Biochemist: How does the starting minibinder sit on its target, a Sel1 repeat family protein from the Terrabacteria group?

Target: MWGTEAERMAFAAVYPLFYGSSEERNYAKGIKTIKKLAENSYAPALCALGIAYFDHMGVRRDYVESFNCYMSAAEQGYPSAECGIGNFYAIVHPKHNACENNPEKAVKWWLKASEHGNPGAQCNLAGYYLNGTGVNVNPVEAFIWGTMAVHCSTIRFRSAEVFRDQALELLNEAQVNEANSRIGVLKGNLPKAWSDHITYWRFLYQAWGQSFEEK

Starting design: MFSEEEQKEILKERVKDRLEYIKLAVQKNVSVNGDSPDFPLESGDLEDIEDVLLKKFPKVFEKIEDEKVKKELIKLRNEVLDIVRKKKKE

Backbone model:
Amino acid sequence: MWGTEAERMAFAAVYPLFYGSSEERNYAKGIKTIKKLAENSYAPALCALGIAYFDHMGVRRDYVESFNCYMSAAEQGYPSAECGIGNFYAIVHPKHNACENNPEKAVKWWLKASEHGNPGAQCNLAGYYLNGTGVNVNPVEAFIWGTMAVHCSTIRFRSAEVFRDQALELLNEAQVNEANSRIGVLKGNLPKAWSDHITYWRFLYQAWGQSFEEK
Amino acid sequence: MFSEEEQKEILKERVKDRLEYIKLAVQKNVSVNGDSPDFPLESGDLEDIEDVLLKKFPKVFEKIEDEKVKKELIKLRNEVLDIVRKKKKE
Repeated sequence: MWGTEAERMAFAAVYPLFYGSSEERNYAKGIKTIKKLAENSYAPALCALGIAYFDHMGVRRDYVESFNCYMSAAEQGYPSAECGIGNFYAIVHPKHNACENNPEKAVKWWLKASEHGNPGAQCNLAGYYLNGTGVNVNPVEAFIWGTMAVHCSTIRFRSAEVFRDQALELLNEAQVNEANSRIGVLKGNLPKAWSDHITYWRFLYQAWGQSFEEK
Repeated sequence: MFSEEEQKEILKERVKDRLEYIKLAVQKNVSVNGDSPDFPLESGDLEDIEDVLLKKFPKVFEKIEDEKVKKELIKLRNEVLDIVRKKKKE
């Protein structure tokens, strides 16, 4: 878990201001708390602020600030932020100059997120290893990460299933045995904590989202 | 502190930028989670993206008063939908 109990409670309380009903949503109010928590380097708030700068949510859009917020959370090992930094390097948005297109850096950041159990990053790695984007083609790695993405996802992840199955078709028995051994180690090393930003925020809200901090 | 007119312009920009981002992600075979509350994505795979394009974007389009811009955004959504559907067949 990230932060102090007080930080988690404050962050939890503003979840409905972003993801609640139309009547509950209030980006301007939520962003005040998010900014205060981000000033103290609270990684979930940094990730939320990065999203806000990316999508113009209660703040004016600023791709450089978005990248900086995501990076600060990613450097703390926050899995959704690590994945987000990878996405910044992989996807050149026409209007942003926050970073250069760099598939090799995308793979490096997605690898960190993947070892922390983030299924989106695991799926992206599988695809890149199959296609040789940012890395040399490697079906063993693609099979490992496609399999991990299916395992780590809380819902059906069809793209990961496709990549896993395509990679498997390219492997011999020895390669499958190697991959399964490494998958066993990766599963055993997964953090017990949440690897998805929205899922984690909802969990905190369900546990600590009491109205006394909303004032 | 956005005025009512600023909020209307921001909405049009958010919709356009989100659609363009999804388009680029799909073209790059990058799965992106839906962190935006107006366009929530769960897995961010092609099935999830198609569902959002069909069910969530029309609700946001109803909030756009400028009929010319609305038509342009619907055209863009349809272009992205076509790209998603082609990718699903690959």

Structural biologist: The binder's first helix lies along target residues F54, D55, H56, R61, I91 and H93. A long loop then passes the target's W110, Y128, Y19 and F157, and the second helix begins beside target R158. All structures and binding effects here come from computation, not measurement. Each step mutates the template, meaning the best design so far.

Biochemist: What does V30E do in the binder's long loop?

Structural biologist: Predicted binding is greatly reduced. Valine rests against target I91, W110 and Y128, whereas the glutamate variant cannot be placed reliably. That hydrophobic patch probably disfavors a charge.

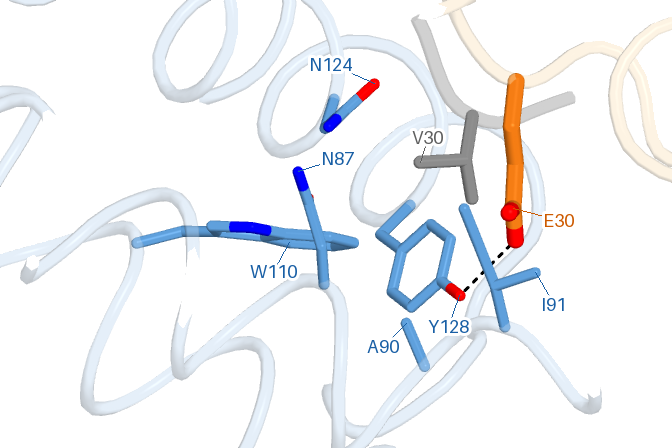
V30E near target I91, W110 and Y128, with the old side chain gray, the new one orange and target residues blue. Throughout, dashed lines are the polar contacts of just the one model drawn; the text follows the consensus of the predictions, so the two can differ.

Biochemist: And S31N, next door?

Structural biologist: It improves predicted binding. The backbone hydrogen bond to target N124 persists, and the longer asparagine also reaches target F157, which plausibly explains the gain. S31N joins the template.

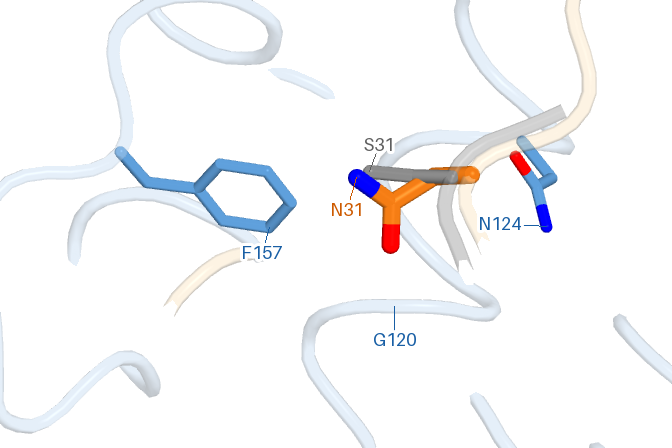
S31N with target G120, N124 and F157.

Biochemist: What about A25D in the first helix?

Structural biologist: Predicted binding falls sharply. Either residue only grazes target I91, but binder Y21 loses its contact with that isoleucine, and binder R18 loses its salt bridge to target D55. A carboxylate near a nonpolar surface may unsettle the helix.

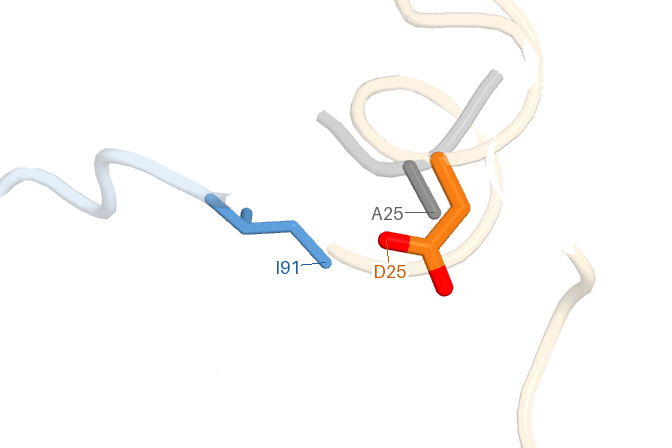
A25D beside target I91.

Biochemist: How does D38V+D45R fare in the loop?

Structural biologist: Predicted binding is much reduced. Valine gives up the salt bridge to target R25, while arginine still touches target R158 and S159. The binder shifts, losing loop contacts with target Y19, Y27 and F157. Removing acids near target arginines may be costly, but neither mutation is isolated.

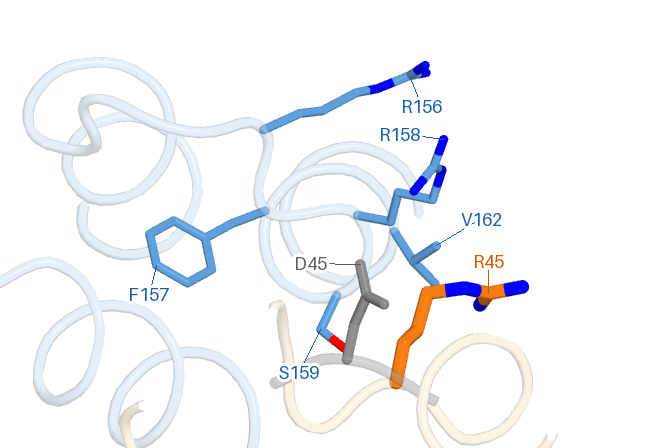
D45R with target F157, R158 and S159.

Biochemist: And M1E+G34I, at the N-terminus and in the loop?

Structural biologist: Predicted binding is essentially unchanged, so the template stays. Position 1 loses its faint contact with target A28 and K32, and the isoleucine meets target F54. New polar links to target R61 and D55 may offset loop contacts lost at target I51 and R25.

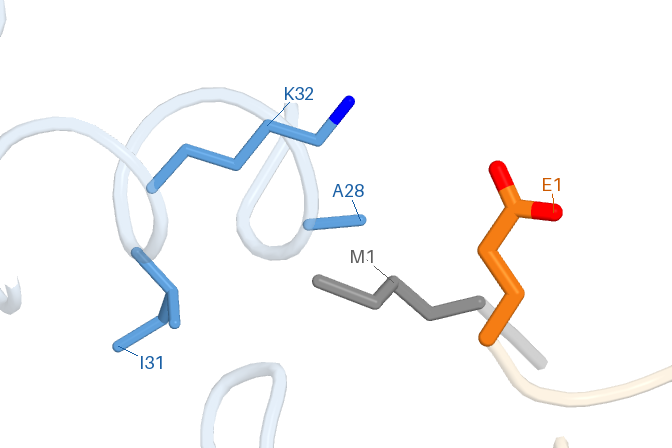
M1E with target A28, I31 and K32.

Biochemist: What happens with Y21P+D45K?

Structural biologist: There is a large reduction in predicted binding, and no dependable placement. In the template, Y21 lies against target F54 and I91, and D45 hydrogen bonds to the backbone of target R158. Proline could disrupt the first helix and lysine could repel the arginine; either might be responsible.

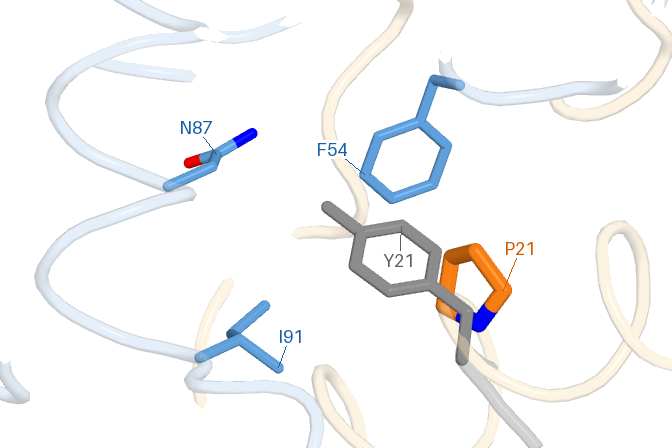
Y21P laid onto the earlier design's pose, with target F54, N87 and I91.

Biochemist: What of R14Q+S43A, in the first helix and loop?

Structural biologist: That step reduces predicted binding. Arginine hydrogen bonds to the backbone of target D55 and H56; glutamine keeps the D55 bond but merely rests against H56. Alanine retains serine's contacts with target I155 and F157, though binder E42 leaves I155. Either loss could contribute.

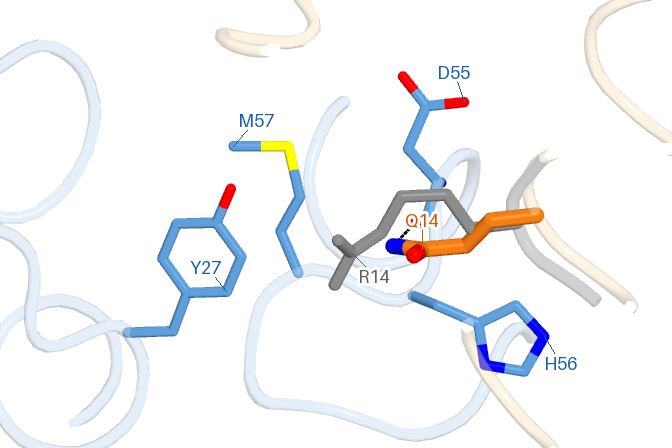
R14Q with target D55, H56 and M57.

Biochemist: And R14E+A25Y, both in the first helix?

Structural biologist: Predicted binding drops steeply, and the binder's position becomes uncertain. Glutamate cannot donate arginine's hydrogen bonds and brings negative charge toward target D55. Tyrosine may crowd target I91, which alanine only skims. Their effects cannot be separated.

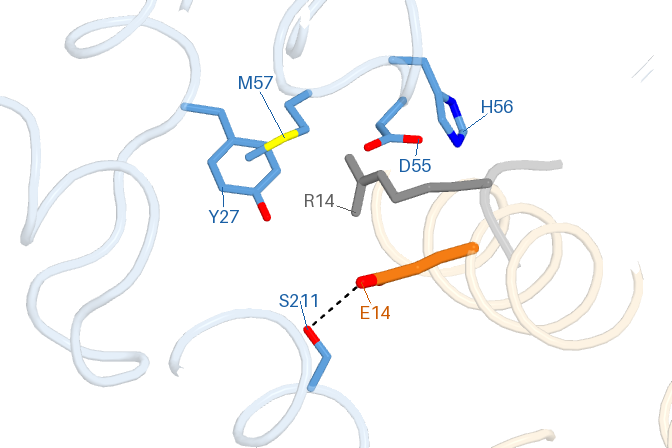
R14E with target Y27, D55 and H56.

Biochemist: What comes of S36E+L46A, in the loop and second helix?

Structural biologist: Predicted binding is reduced. Position 36 loses light contacts with target Y19 and D55, and position 46 brushes target I155 instead of S159. The binder moves, gaining some contacts but breaking the salt bridge from its E6 to target R60 and parting its L24 from target I91. That rearrangement may matter more than the local changes.

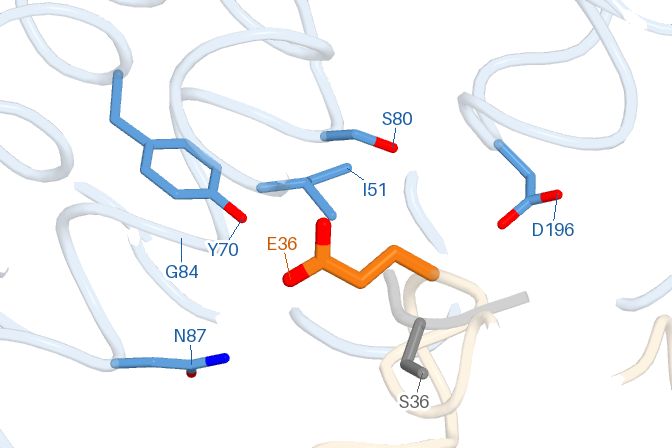
S36E with the old binder laid onto the new pose, showing target I51, Y70 and S80.

Biochemist: How about E13Q+E47L, in the first and second helices?

Structural biologist: Together they reduce predicted binding. Position 13 leaves target H56, and binder P37 loses its backbone hydrogen bond to target R25. Leucine actually adds contacts around target R158 and S159, so the contacts give no clear explanation. Losing negative charge near basic target residues may play a part.

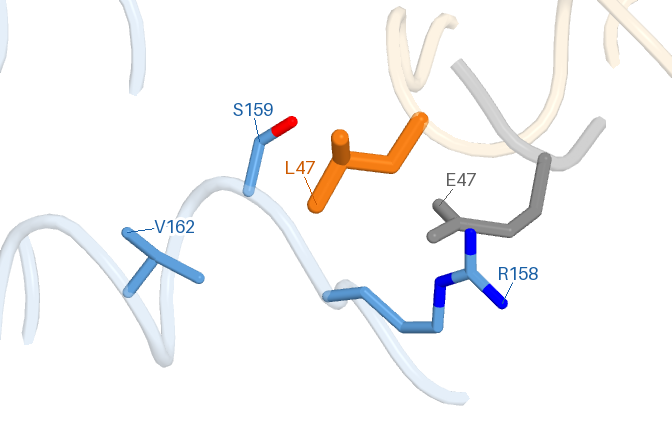
E47L with target R158, S159 and V162.

Biochemist: And L24Y+D45Q?

Structural biologist: Predicted binding is strongly reduced. On the first helix, tyrosine keeps leucine's contact with target H93 but trades I91 for P94. Glutamine still bonds to the target backbone, yet binder S43 and E47 lose target F157 and R158, respectively. Either larger side chain might disturb the fit.

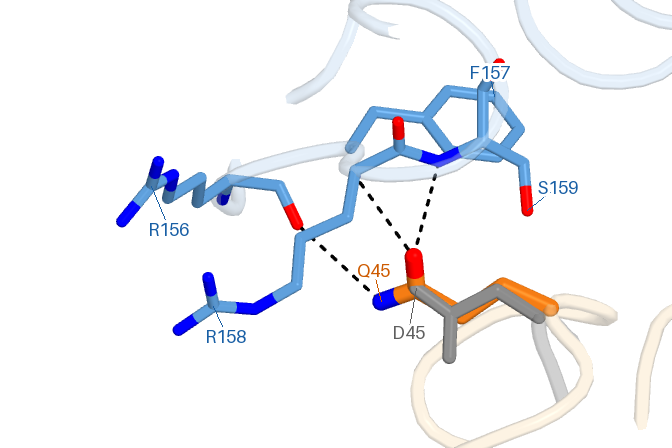
D45Q with target R156, F157 and R158.

Biochemist: What does R18N do in the first helix?

Structural biologist: It leaves predicted binding about the same, and the template keeps arginine. The salt bridge to target D55 becomes a hydrogen bond, while binder R14 and S36 form new links to that aspartate, apparently compensating.

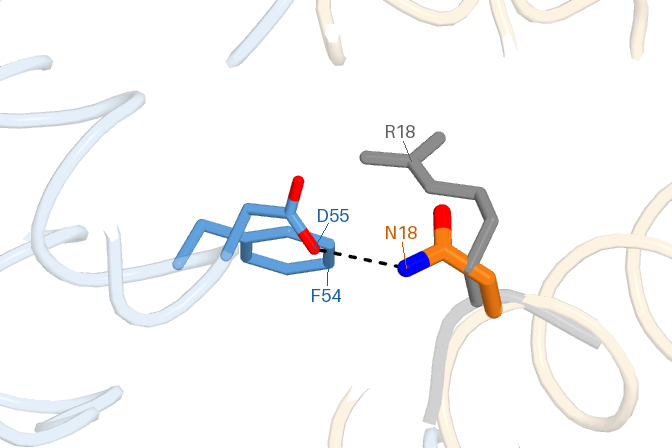
R18N with target F54 and D55.

Biochemist: What about G34I+D35Y in the loop?

Structural biologist: Predicted binding is improved, and both mutations enter the template. Tyrosine preserves the backbone hydrogen bond to target Y19 and the contact with I51, and also reaches target I198. Binder I34 has no stable partner. Binder R18 settles against target F54 and D55, although binder P37 loses some contacts. An aromatic ring plausibly suits the target's isoleucines better than aspartate does, but no step tests D35Y alone.

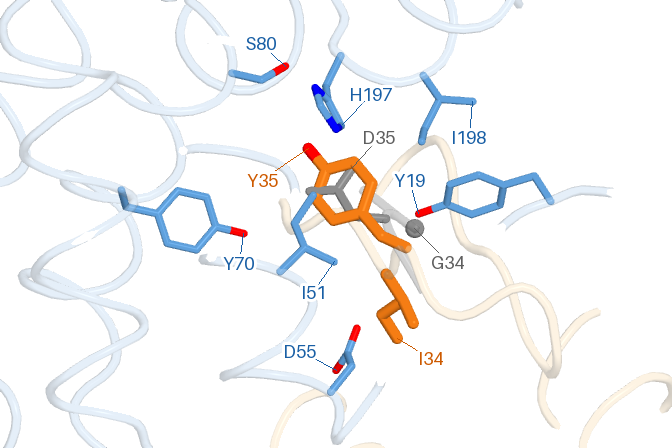
G34I+D35Y with target Y19, I51 and I198.

Biochemist: And K28R+D45S, in the first helix and loop?

Structural biologist: No appreciable change in predicted binding follows, so neither is kept. Position 28 remains at the fringe, near target A90 and N101. Serine lacks the salt bridge that aspartate now makes with target R158, but maintains the hydrogen bonds to R158 and S159, which may suffice.

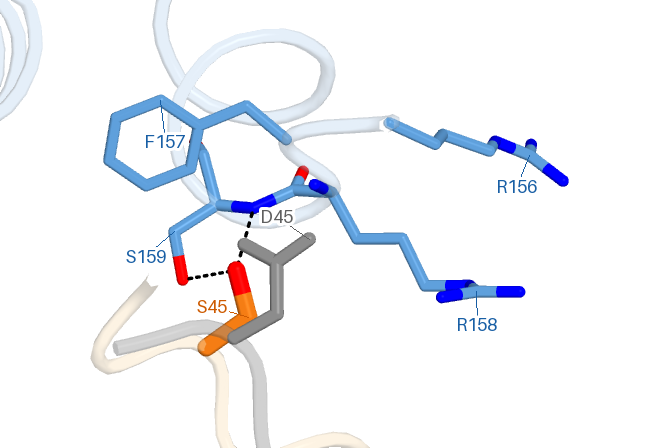
D45S with target F157, R158 and S159.

Biochemist: How does R14H+Y35F compare?

Structural biologist: Predicted binding is about level with the template, which stays. Histidine bonds to the backbone of target D55 and leans on H56. Phenylalanine still touches target I51 and I198, suggesting that the tyrosine hydroxyl is dispensable.

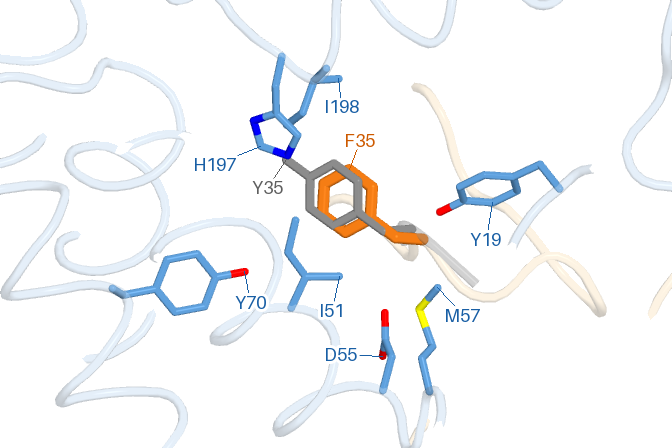
Y35F with target Y19, I51, D55 and I198.

Biochemist: What about K28R alone?

Structural biologist: Predicted binding is effectively unchanged, and lysine stays. Either side chain only skirts target A90 and N101. This also suggests that D45S is close to neutral in the earlier pair.

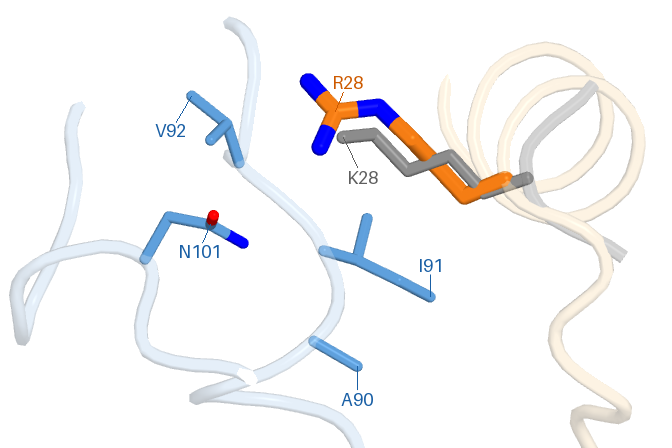
K28R with target A90, I91, V92 and N101.

Biochemist: And D17G in the first helix?

Structural biologist: The mutation reduces predicted binding. Aspartate forms salt bridges with target R61 and K95 and a hydrogen bond with H56; glycine retains only a faint touch on R61. Binder R18 also loses contacts with target F54 and D55. Lost charge pairing is the likely cause, perhaps alongside a more flexible helix.

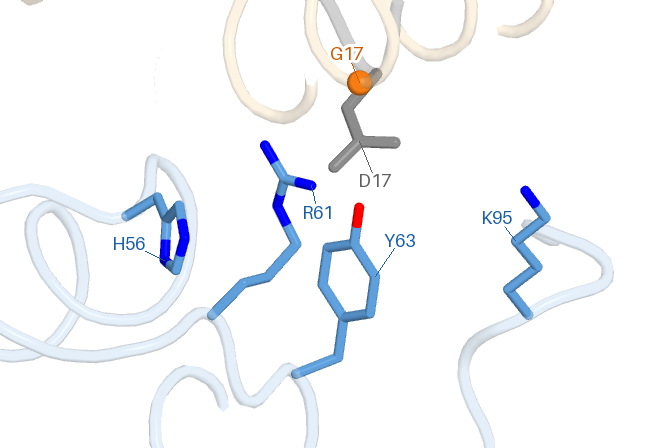
D17G with target H56, R61 and K95.

Biochemist: Which design is best overall?

Structural biologist: The one carrying S31N+G34I+D35Y, with a confidently modelled interface and predicted binding greatly improved over the start.

Final design: MFSEEEQKEILKERVKDRLEYIKLAVQKNVNVNIYSPDFPLESGDLEDIEDVLLKKFPKVFEKIEDEKVKKELIKLRNEVLDIVRKKKKE

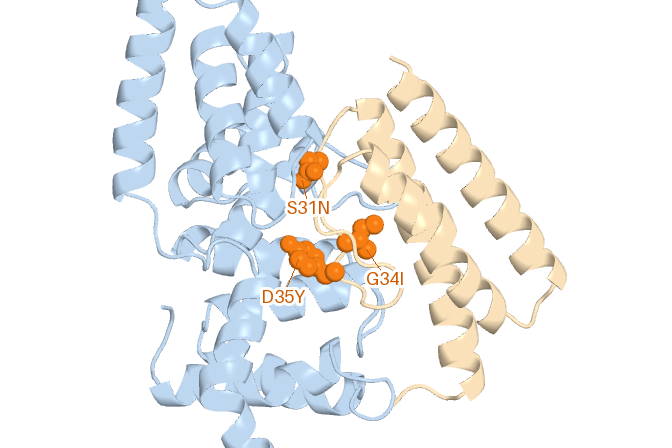
The final complex, with the target pale blue, the binder pale orange and the side chains of S31N, G34I and D35Y as orange spheres.

Biochemist: So what does this target want from a binder?

Structural biologist: In the binder's loop, the predictions favor nonpolar V30 against target I91, W110 and Y128, and asparagine at 31 beside target F157. They also favor an aromatic residue at 35, in company with I34, against target I51 and I198. Position 45 accepts a short hydrogen-bonding side chain, aspartate or serine, facing target R158 and S159.

On the first helix, they favor aspartate at 17 for target R61 and K95, and hydrogen-bond donors at 14 and 18 near target D55: arginine or histidine at 14, arginine or asparagine at 18. Binder Y21 and L24 cover the surface around target I91 and appear worth keeping, though each is changed only in a pair.

The predictions argue against acids at binder positions 25 and 30, and against glycine at 17. With less certainty, since the mutations come in pairs, they also disfavor glutamate or glutamine at 14, proline at 21, tyrosine at 24 and long side chains at 45.